# Nanobody replacements against an ACB domain-containing protein

The target is a eukaryotic ACB domain-containing protein, or possibly one domain of it.

Target sequence: MPSAAFETAAAEVKKFKTTPNNDELLKLYGLFKQAKEGDSKNDKPSVFDPRARAKWQHWEDLKGTLPAEAETQYIALVEELKPKYT

Starting nanobody: QVKLEESGGGLVQAGGSLRLSCAASGSTLRNFEVGWFRQAPGKEREFVADIFGRVDGTYYADSVKGRFTIYRDNYKNTVYLQMNSLKPEDTAVYYCNAQDLREGEDYWGQGTQVTVSS

The starting design has no reliably modelled position on the target. All structures and outcomes here are computed predictions, and none comes from an experiment. Residues are numbered sequentially along each chain, not by an antibody scheme. Each trial alters the template, the best design so far, and replacements always refer to binder residues.

## The CDR2 and CDR3 loops

Trial 1 makes L101I and G104N in CDR3, where neither original residue has a defined contact. The variant is a weaker predicted binder than the template. It also lacks a dependable pose, so contacts cannot explain the decline.

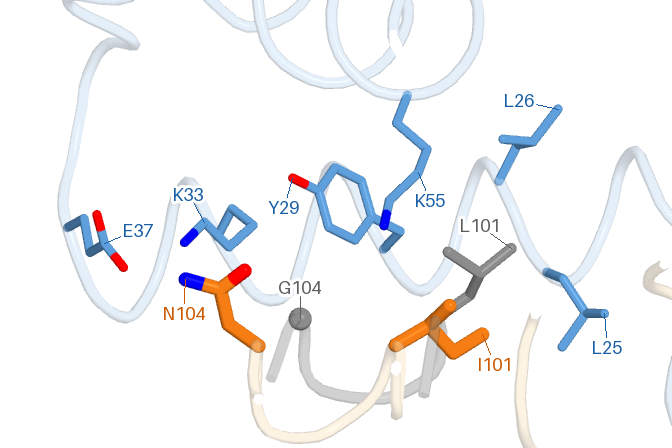
L101I and G104N with target L25, Y29 and K55, showing old side chains in gray, new ones in orange and target residues in blue. These views use one predicted model apiece and draw its polar contacts as dashes; the text goes by what most predictions agree on, which may be fewer bonds.

Trial 2 combines F52H in CDR2 with R102N and E103W in CDR3, again at positions without known partners. Put simply, the set makes the binder stick less tightly in the model. Its placement remains uncertain, and no single replacement can be blamed.

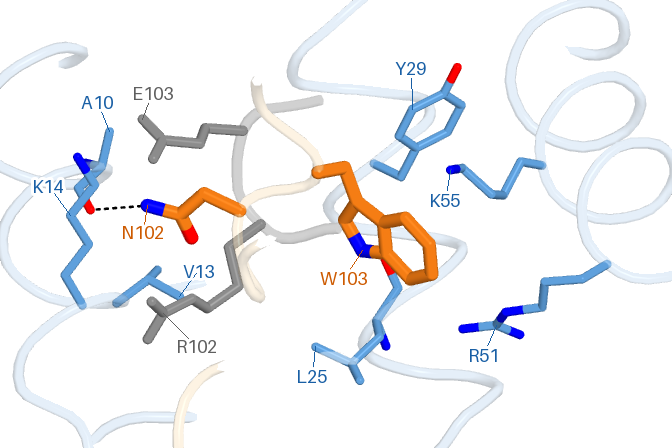
R102N and E103W with target V13, K14, L25 and Y29.

Trial 3 introduces G57L at a CDR2 glycine with no assigned contact. Predicted binding holds roughly steady. The added hydrophobic bulk does not settle the binder on the target.

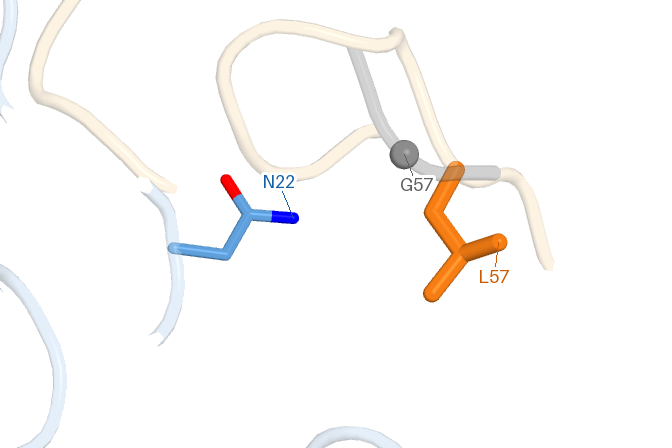
G57L with target N22.

Trial 4 pairs R54L in CDR2 with L101F in CDR3, neither at a position with established contacts. For predicted binding, the pair is detrimental. No reliable structure emerges to show why.

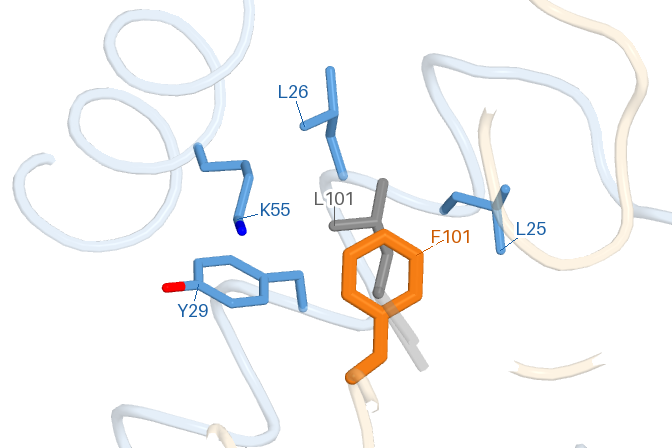
L101F with target L25, L26, Y29 and K55.

Trial 5 makes V55D, exchanging a CDR2 valine without a defined partner for an acidic residue. Per the model, binding moves upward, and the variant becomes the template. A credible pose now appears, with binder D55 hydrogen-bonded to target N22. A carboxylate can accept a hydrogen bond where valine cannot, which may help locate the loop.

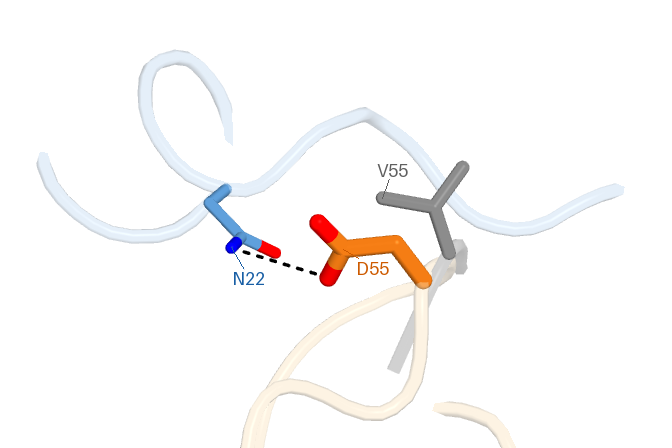
V55D with target N22.

## Contacts across the three loops

Trial 6 combines E33D, G53N and R102V. Binder E33, in CDR1, forms salt bridges with target R51 and K55, while G53 grazes target N22 and L25. Binder R102 lies against target V13, K14, L25 and L28, hydrogen-bonds to the V13 backbone, and bonds through its own backbone to target Y74. The set underperforms the template in predicted binding. The pose becomes uncertain, plausibly because aspartate and valine lack the reach of the residues they replace.

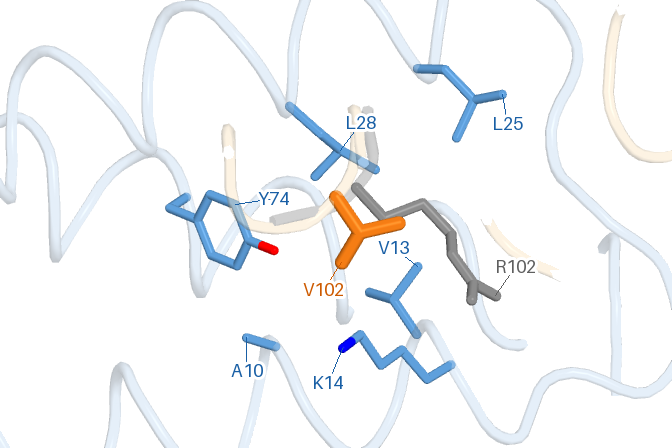
R102V with target V13, K14, L25, L28 and Y74.

Trial 7 makes F52Y and G53P in CDR2. Binder F52 rests on target N22, L25 and L26, and G53 is only lightly engaged. The variant is about equal to the template in predicted binding and is not kept. Y52 retains only N22, P53 meets target T19 and L25, and binder R30 loses its backbone hydrogen bond to T19. The gains and losses may cancel.

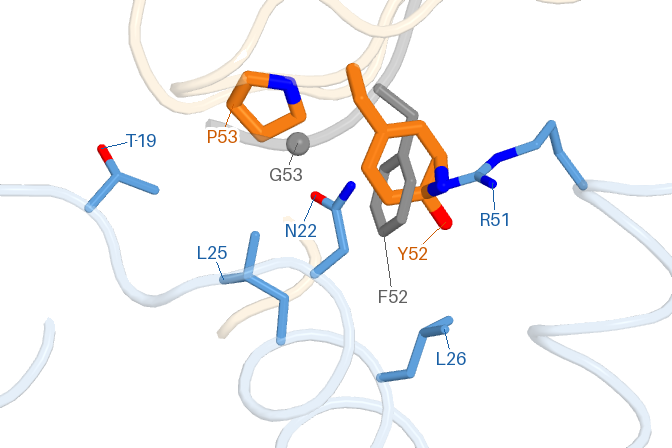
F52Y and G53P with target T19, N22, L25 and L26.

Trial 8 pairs L101I with G104E. Binder L101 contacts target L25, Y29 and K55 and shares a backbone-to-backbone hydrogen bond with Y29, while G104 skims target Y29, F32 and K33. The pair makes the binder stick far less tightly in the model. No dependable pose remains. Branching close to the backbone at 101, or a side chain at 104, could disturb the fit of CDR3.

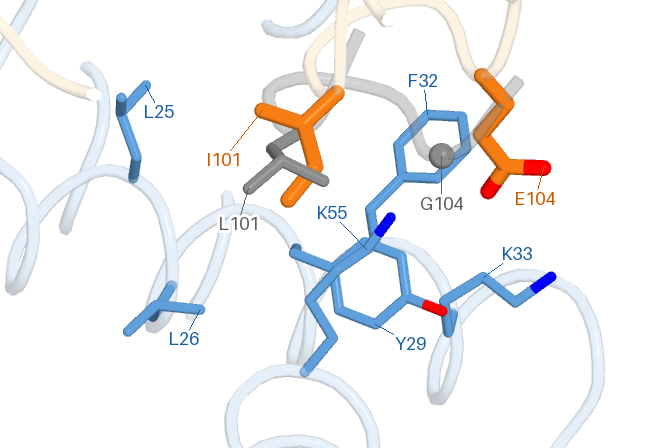
L101I and G104E with target L25, Y29, F32 and K55.

Trial 9 introduces N31L, R54P and G104N. Binder N31 hydrogen-bonds to target T19, and G104 is peripheral. Binder R54 lies along target T19 and N21, bonding to the T19 backbone and, through its own backbone, to target N22. Predicted binding declines sharply. The model cannot place the variant, perhaps because leucine has no polar side chain and proline no backbone NH to sustain these bonds.

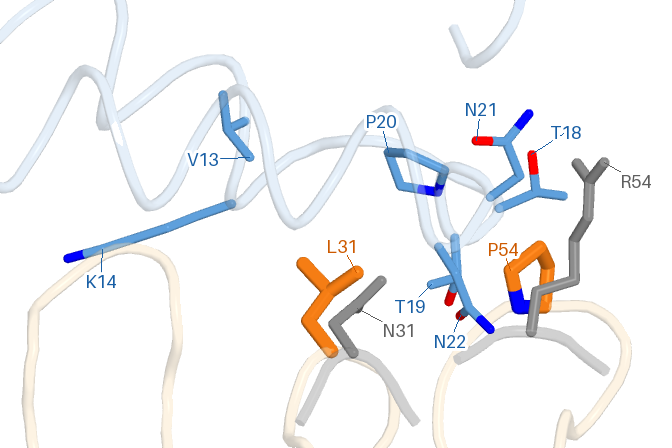
R54P and N31L with target T19, P20, N21 and N22.

Trial 10 makes R30K and G104Y. Binder R30, in CDR1, hydrogen-bonds to the backbone of target K17 and uses its own backbone to bond to T19, while G104 makes only glancing contact. As far as modelled binding goes, the pair is detrimental. The pose is no longer reliable. Lysine preserves the charge at 30, and every variant replacing G104 has fared worse, so that position may need glycine, although it is never changed alone.

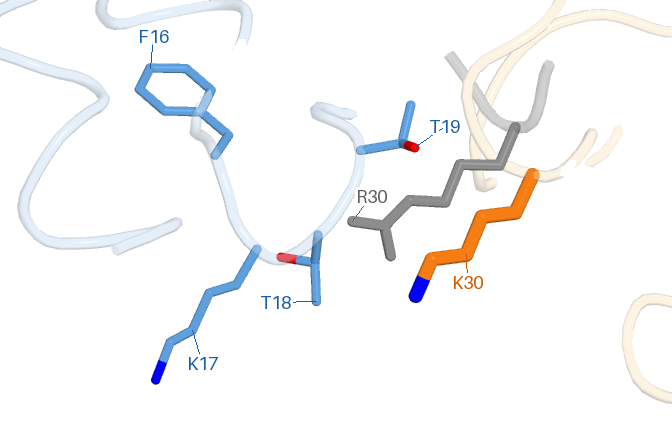
R30K with target F16, K17, T18 and T19.

## CDR2 and CDR3 at the target surface

Trial 11 combines D50G, F52L and R54Q in CDR2. Binder D50 touches target R51, F52 covers target N22, L25 and L26, and R54 engages target T19, N21 and N22. Computed binding moves upward, and all three are carried forward.

The pose shifts, bringing binder L52 and Y59 against target R51, while G50 has no lasting contact. Q54 meets target T19, N22 and L25 and hydrogen-bonds to N22. Binder R30 and D55 lose their hydrogen bonds to the target. Smaller side chains may let CDR2 seat better, but the credit belongs to the set.

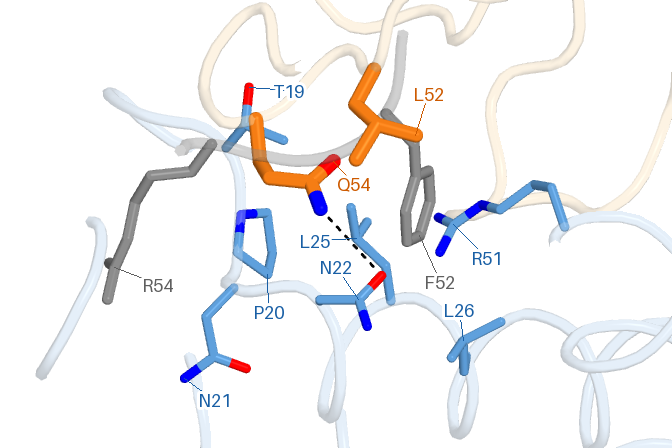
R54Q and F52L with target T19, N22, L25 and R51.

Trial 12 makes L52H, G53P and R102N. Binder L52 rests on target R51, G53 brushes target T19, and R102 holds its contacts from target V13 to Y74. The set falls far short of the template in predicted binding. It has no trustworthy pose. G53P was tolerated in trial 7, albeit in another pose, so the short asparagine at 102 or the polar ring at 52 is the likelier cause.

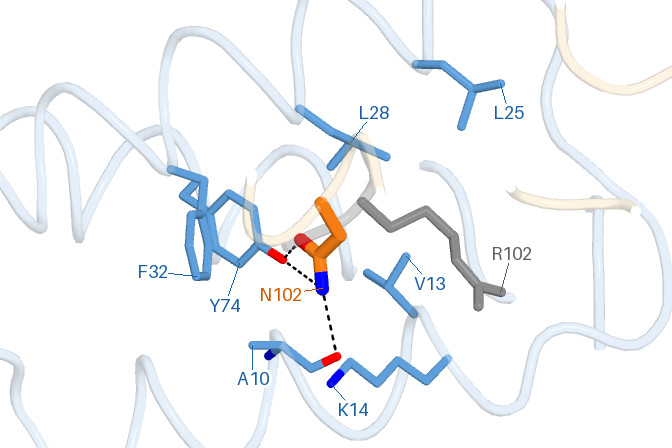
R102N with target V13, K14, L25, L28 and Y74.

Trial 13 combines Q54T, Q99M and L101Y. Binder Q54 bonds to target N22, Q99 touches target Y29 and hydrogen-bonds to target K55, and L101 sits among L25, Y29 and K55. The variant is a much weaker predicted binder. Its placement is unresolved. Methionine is a poor hydrogen-bond partner for lysine, and tyrosine may be too large for the space leucine fills.

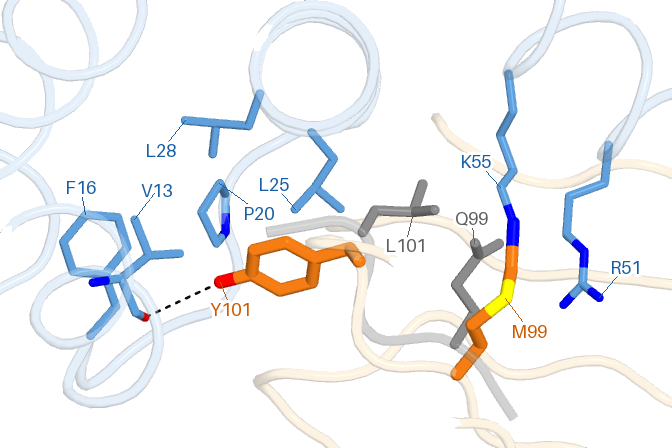
L101Y and Q99M with target L25, L28, R51 and K55.

Trial 14 pairs R102L with E103A. Binder R102 reaches target V13, K14, L25 and L28, while E103 touches target F32 and forms a salt bridge with target K14. The pair makes the binder stick far less tightly in the model.

The binder moves, leaving L102 against target V13 and F32 and A103 without a stable partner. Framework F37 and F47 gain contact with target R51, but binder N31, L52 and Q54 lose contacts. Removing the polar links of two adjacent residues probably loosens CDR3, though their shares cannot be separated here.

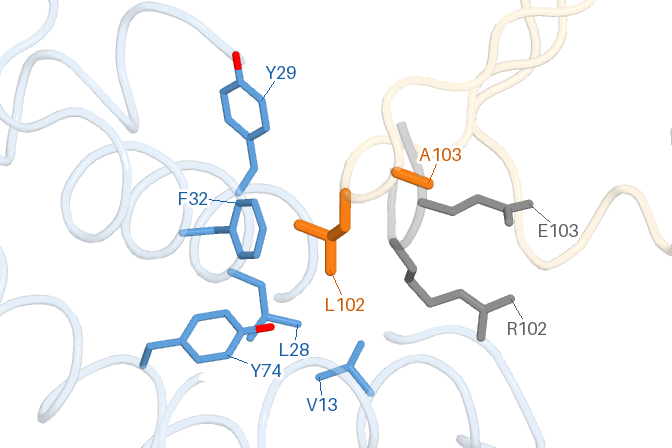
R102L and E103A with target V13, Y29, F32 and Y74, the old binder superimposed on the new pose.

Trial 15 pairs Q54S with E103A. Binder Q54 contacts target T19, N22 and L25, and E103 is paired with target K14. Predicted binding improves greatly, and both replacements enter the template. S54 lies against target N21, A103 still touches K14, and binder E105 takes over the salt bridge. The acid at 103 thus appears dispensable when a neighbor supplies the charge, and serine may fit the target loop more easily. Neither replacement is tested alone.

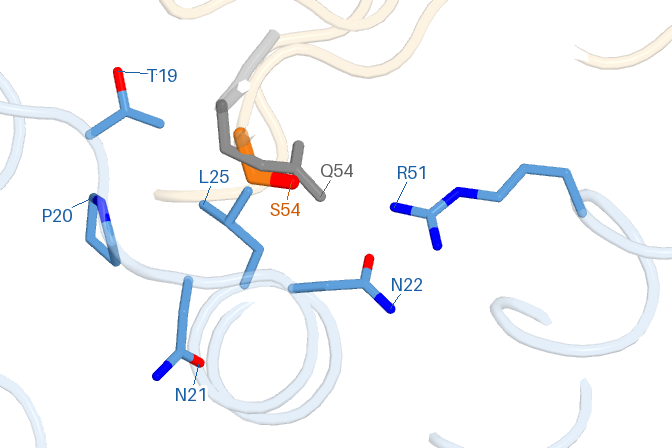
Q54S with target T19, N21, N22 and L25.

Trial 16 makes G50D and G57T at two CDR2 glycines with no persistent target contact. For predicted binding, the pair is beneficial, and it is carried forward. The restored D50 meets target R51, binder Y59 adds target P50, and T57 stays out of steady contact. An acid beside arginine is a plausible gain, although threonine could also help by stiffening the loop.

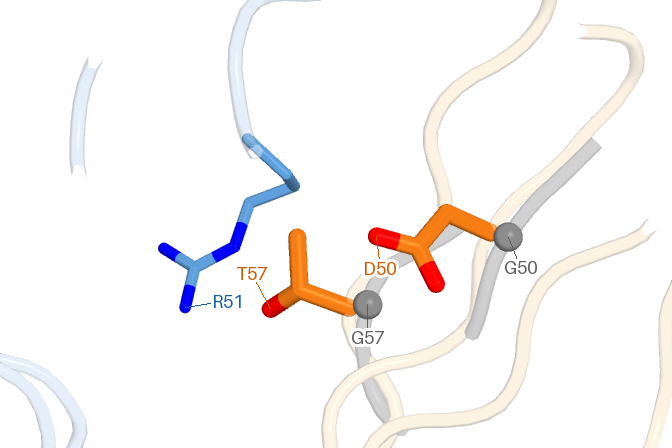
G50D and G57T with target R51.

Trial 17 introduces L52Y, where leucine rests against target R51. Per the model, binding moves downward. Y52 keeps that contact and binder E33 gains one with target K55, but binder D50 and Y59 lose R51, and S54 loses target N21. Binder D50 also comes close to the like-charged target D49. In this pose, the larger ring seems to displace its neighbors.

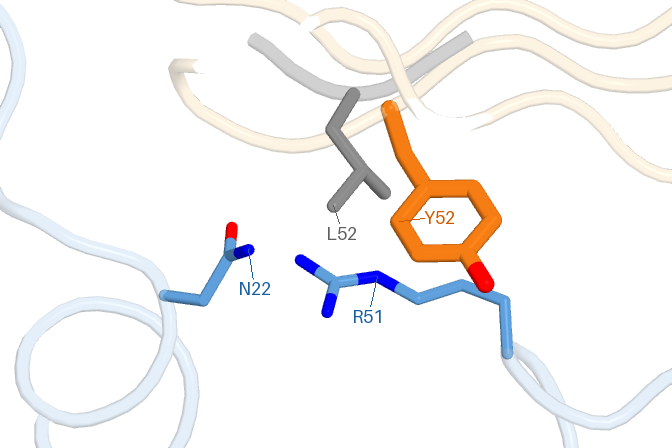
L52Y with target N22 and R51.

Trial 18 makes R102L alone. The arginine lies against target V13, K14, P20, L25 and L28, with hydrogen bonds to the V13 backbone and to Y74. The variant greatly underperforms the template in predicted binding. L102 keeps V13, P20, L25 and the backbone bond to Y74, but loses K14, L28 and the bond to V13. Binder L101 also loses its backbone bond to target Y29. This site apparently needs both arginine's length and its polar tip, consistent with the decline of every variant replacing it.

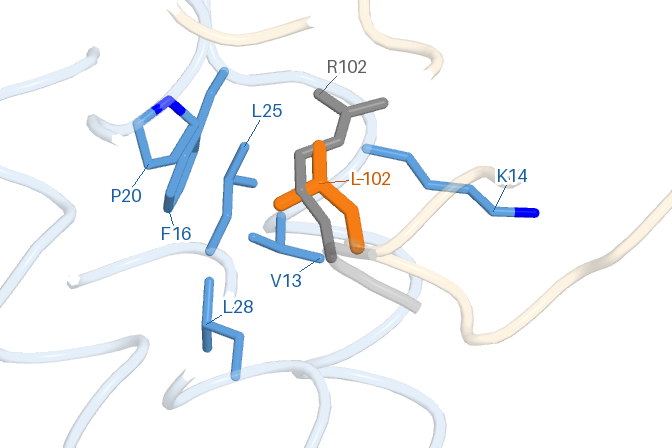
R102L with target V13, K14, P20, L25 and L28.

## The interface as a whole

The best design comes from trial 16 and differs from the start by F52L, R54S, V55D, G57T and E103A. It has a confidently modelled interface and far better predicted binding.

Final nanobody: QVKLEESGGGLVQAGGSLRLSCAASGSTLRNFEVGWFRQAPGKEREFVADILGSDDTTYYADSVKGRFTIYRDNYKNTVYLQMNSLKPEDTAVYYCNAQDLRAGEDYWGQGTQVTVSS

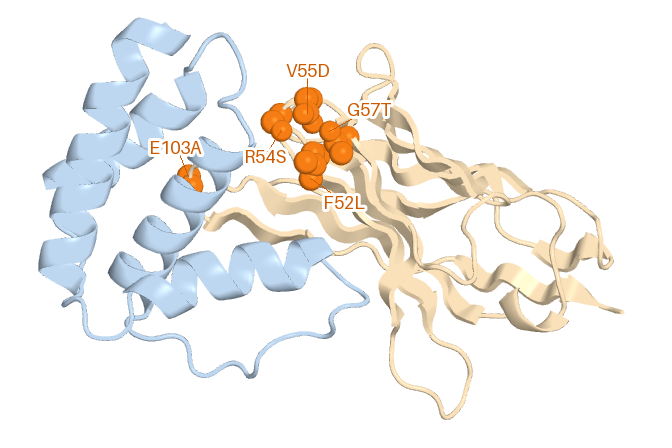
The final complex, with the target pale blue, the binder pale orange and side chains that differ from the start as orange spheres.

The predictions favor a CDR3 built around R102, which spans the nonpolar surface of target V13, P20, L25 and L28 and hydrogen-bonds to the V13 backbone. Beside it, they favor a medium-sized aliphatic L101 against target L25 and Y29, and a polar Q99 for target K55, though both were replaced only in combinations.

The target's basic residues suit acidic partners: binder E33 for R51 and K55, D50 near R51, and E105 for K14, with a small A103 nearby. Binder L52 and Y59 add packing around target R51, and framework F47 meets target D49. Along the target loop from T19 to N22, the favored residues are small and polar, namely binder N31 and S54. Binder D55 first brought a defined pose, although it has no steady contact in the final model.

The predictions argue most clearly against shortening R102 or placing tyrosine at 52 in the final pose, and more tentatively against branched-at-the-backbone or aromatic residues at 101 and side chains at 104.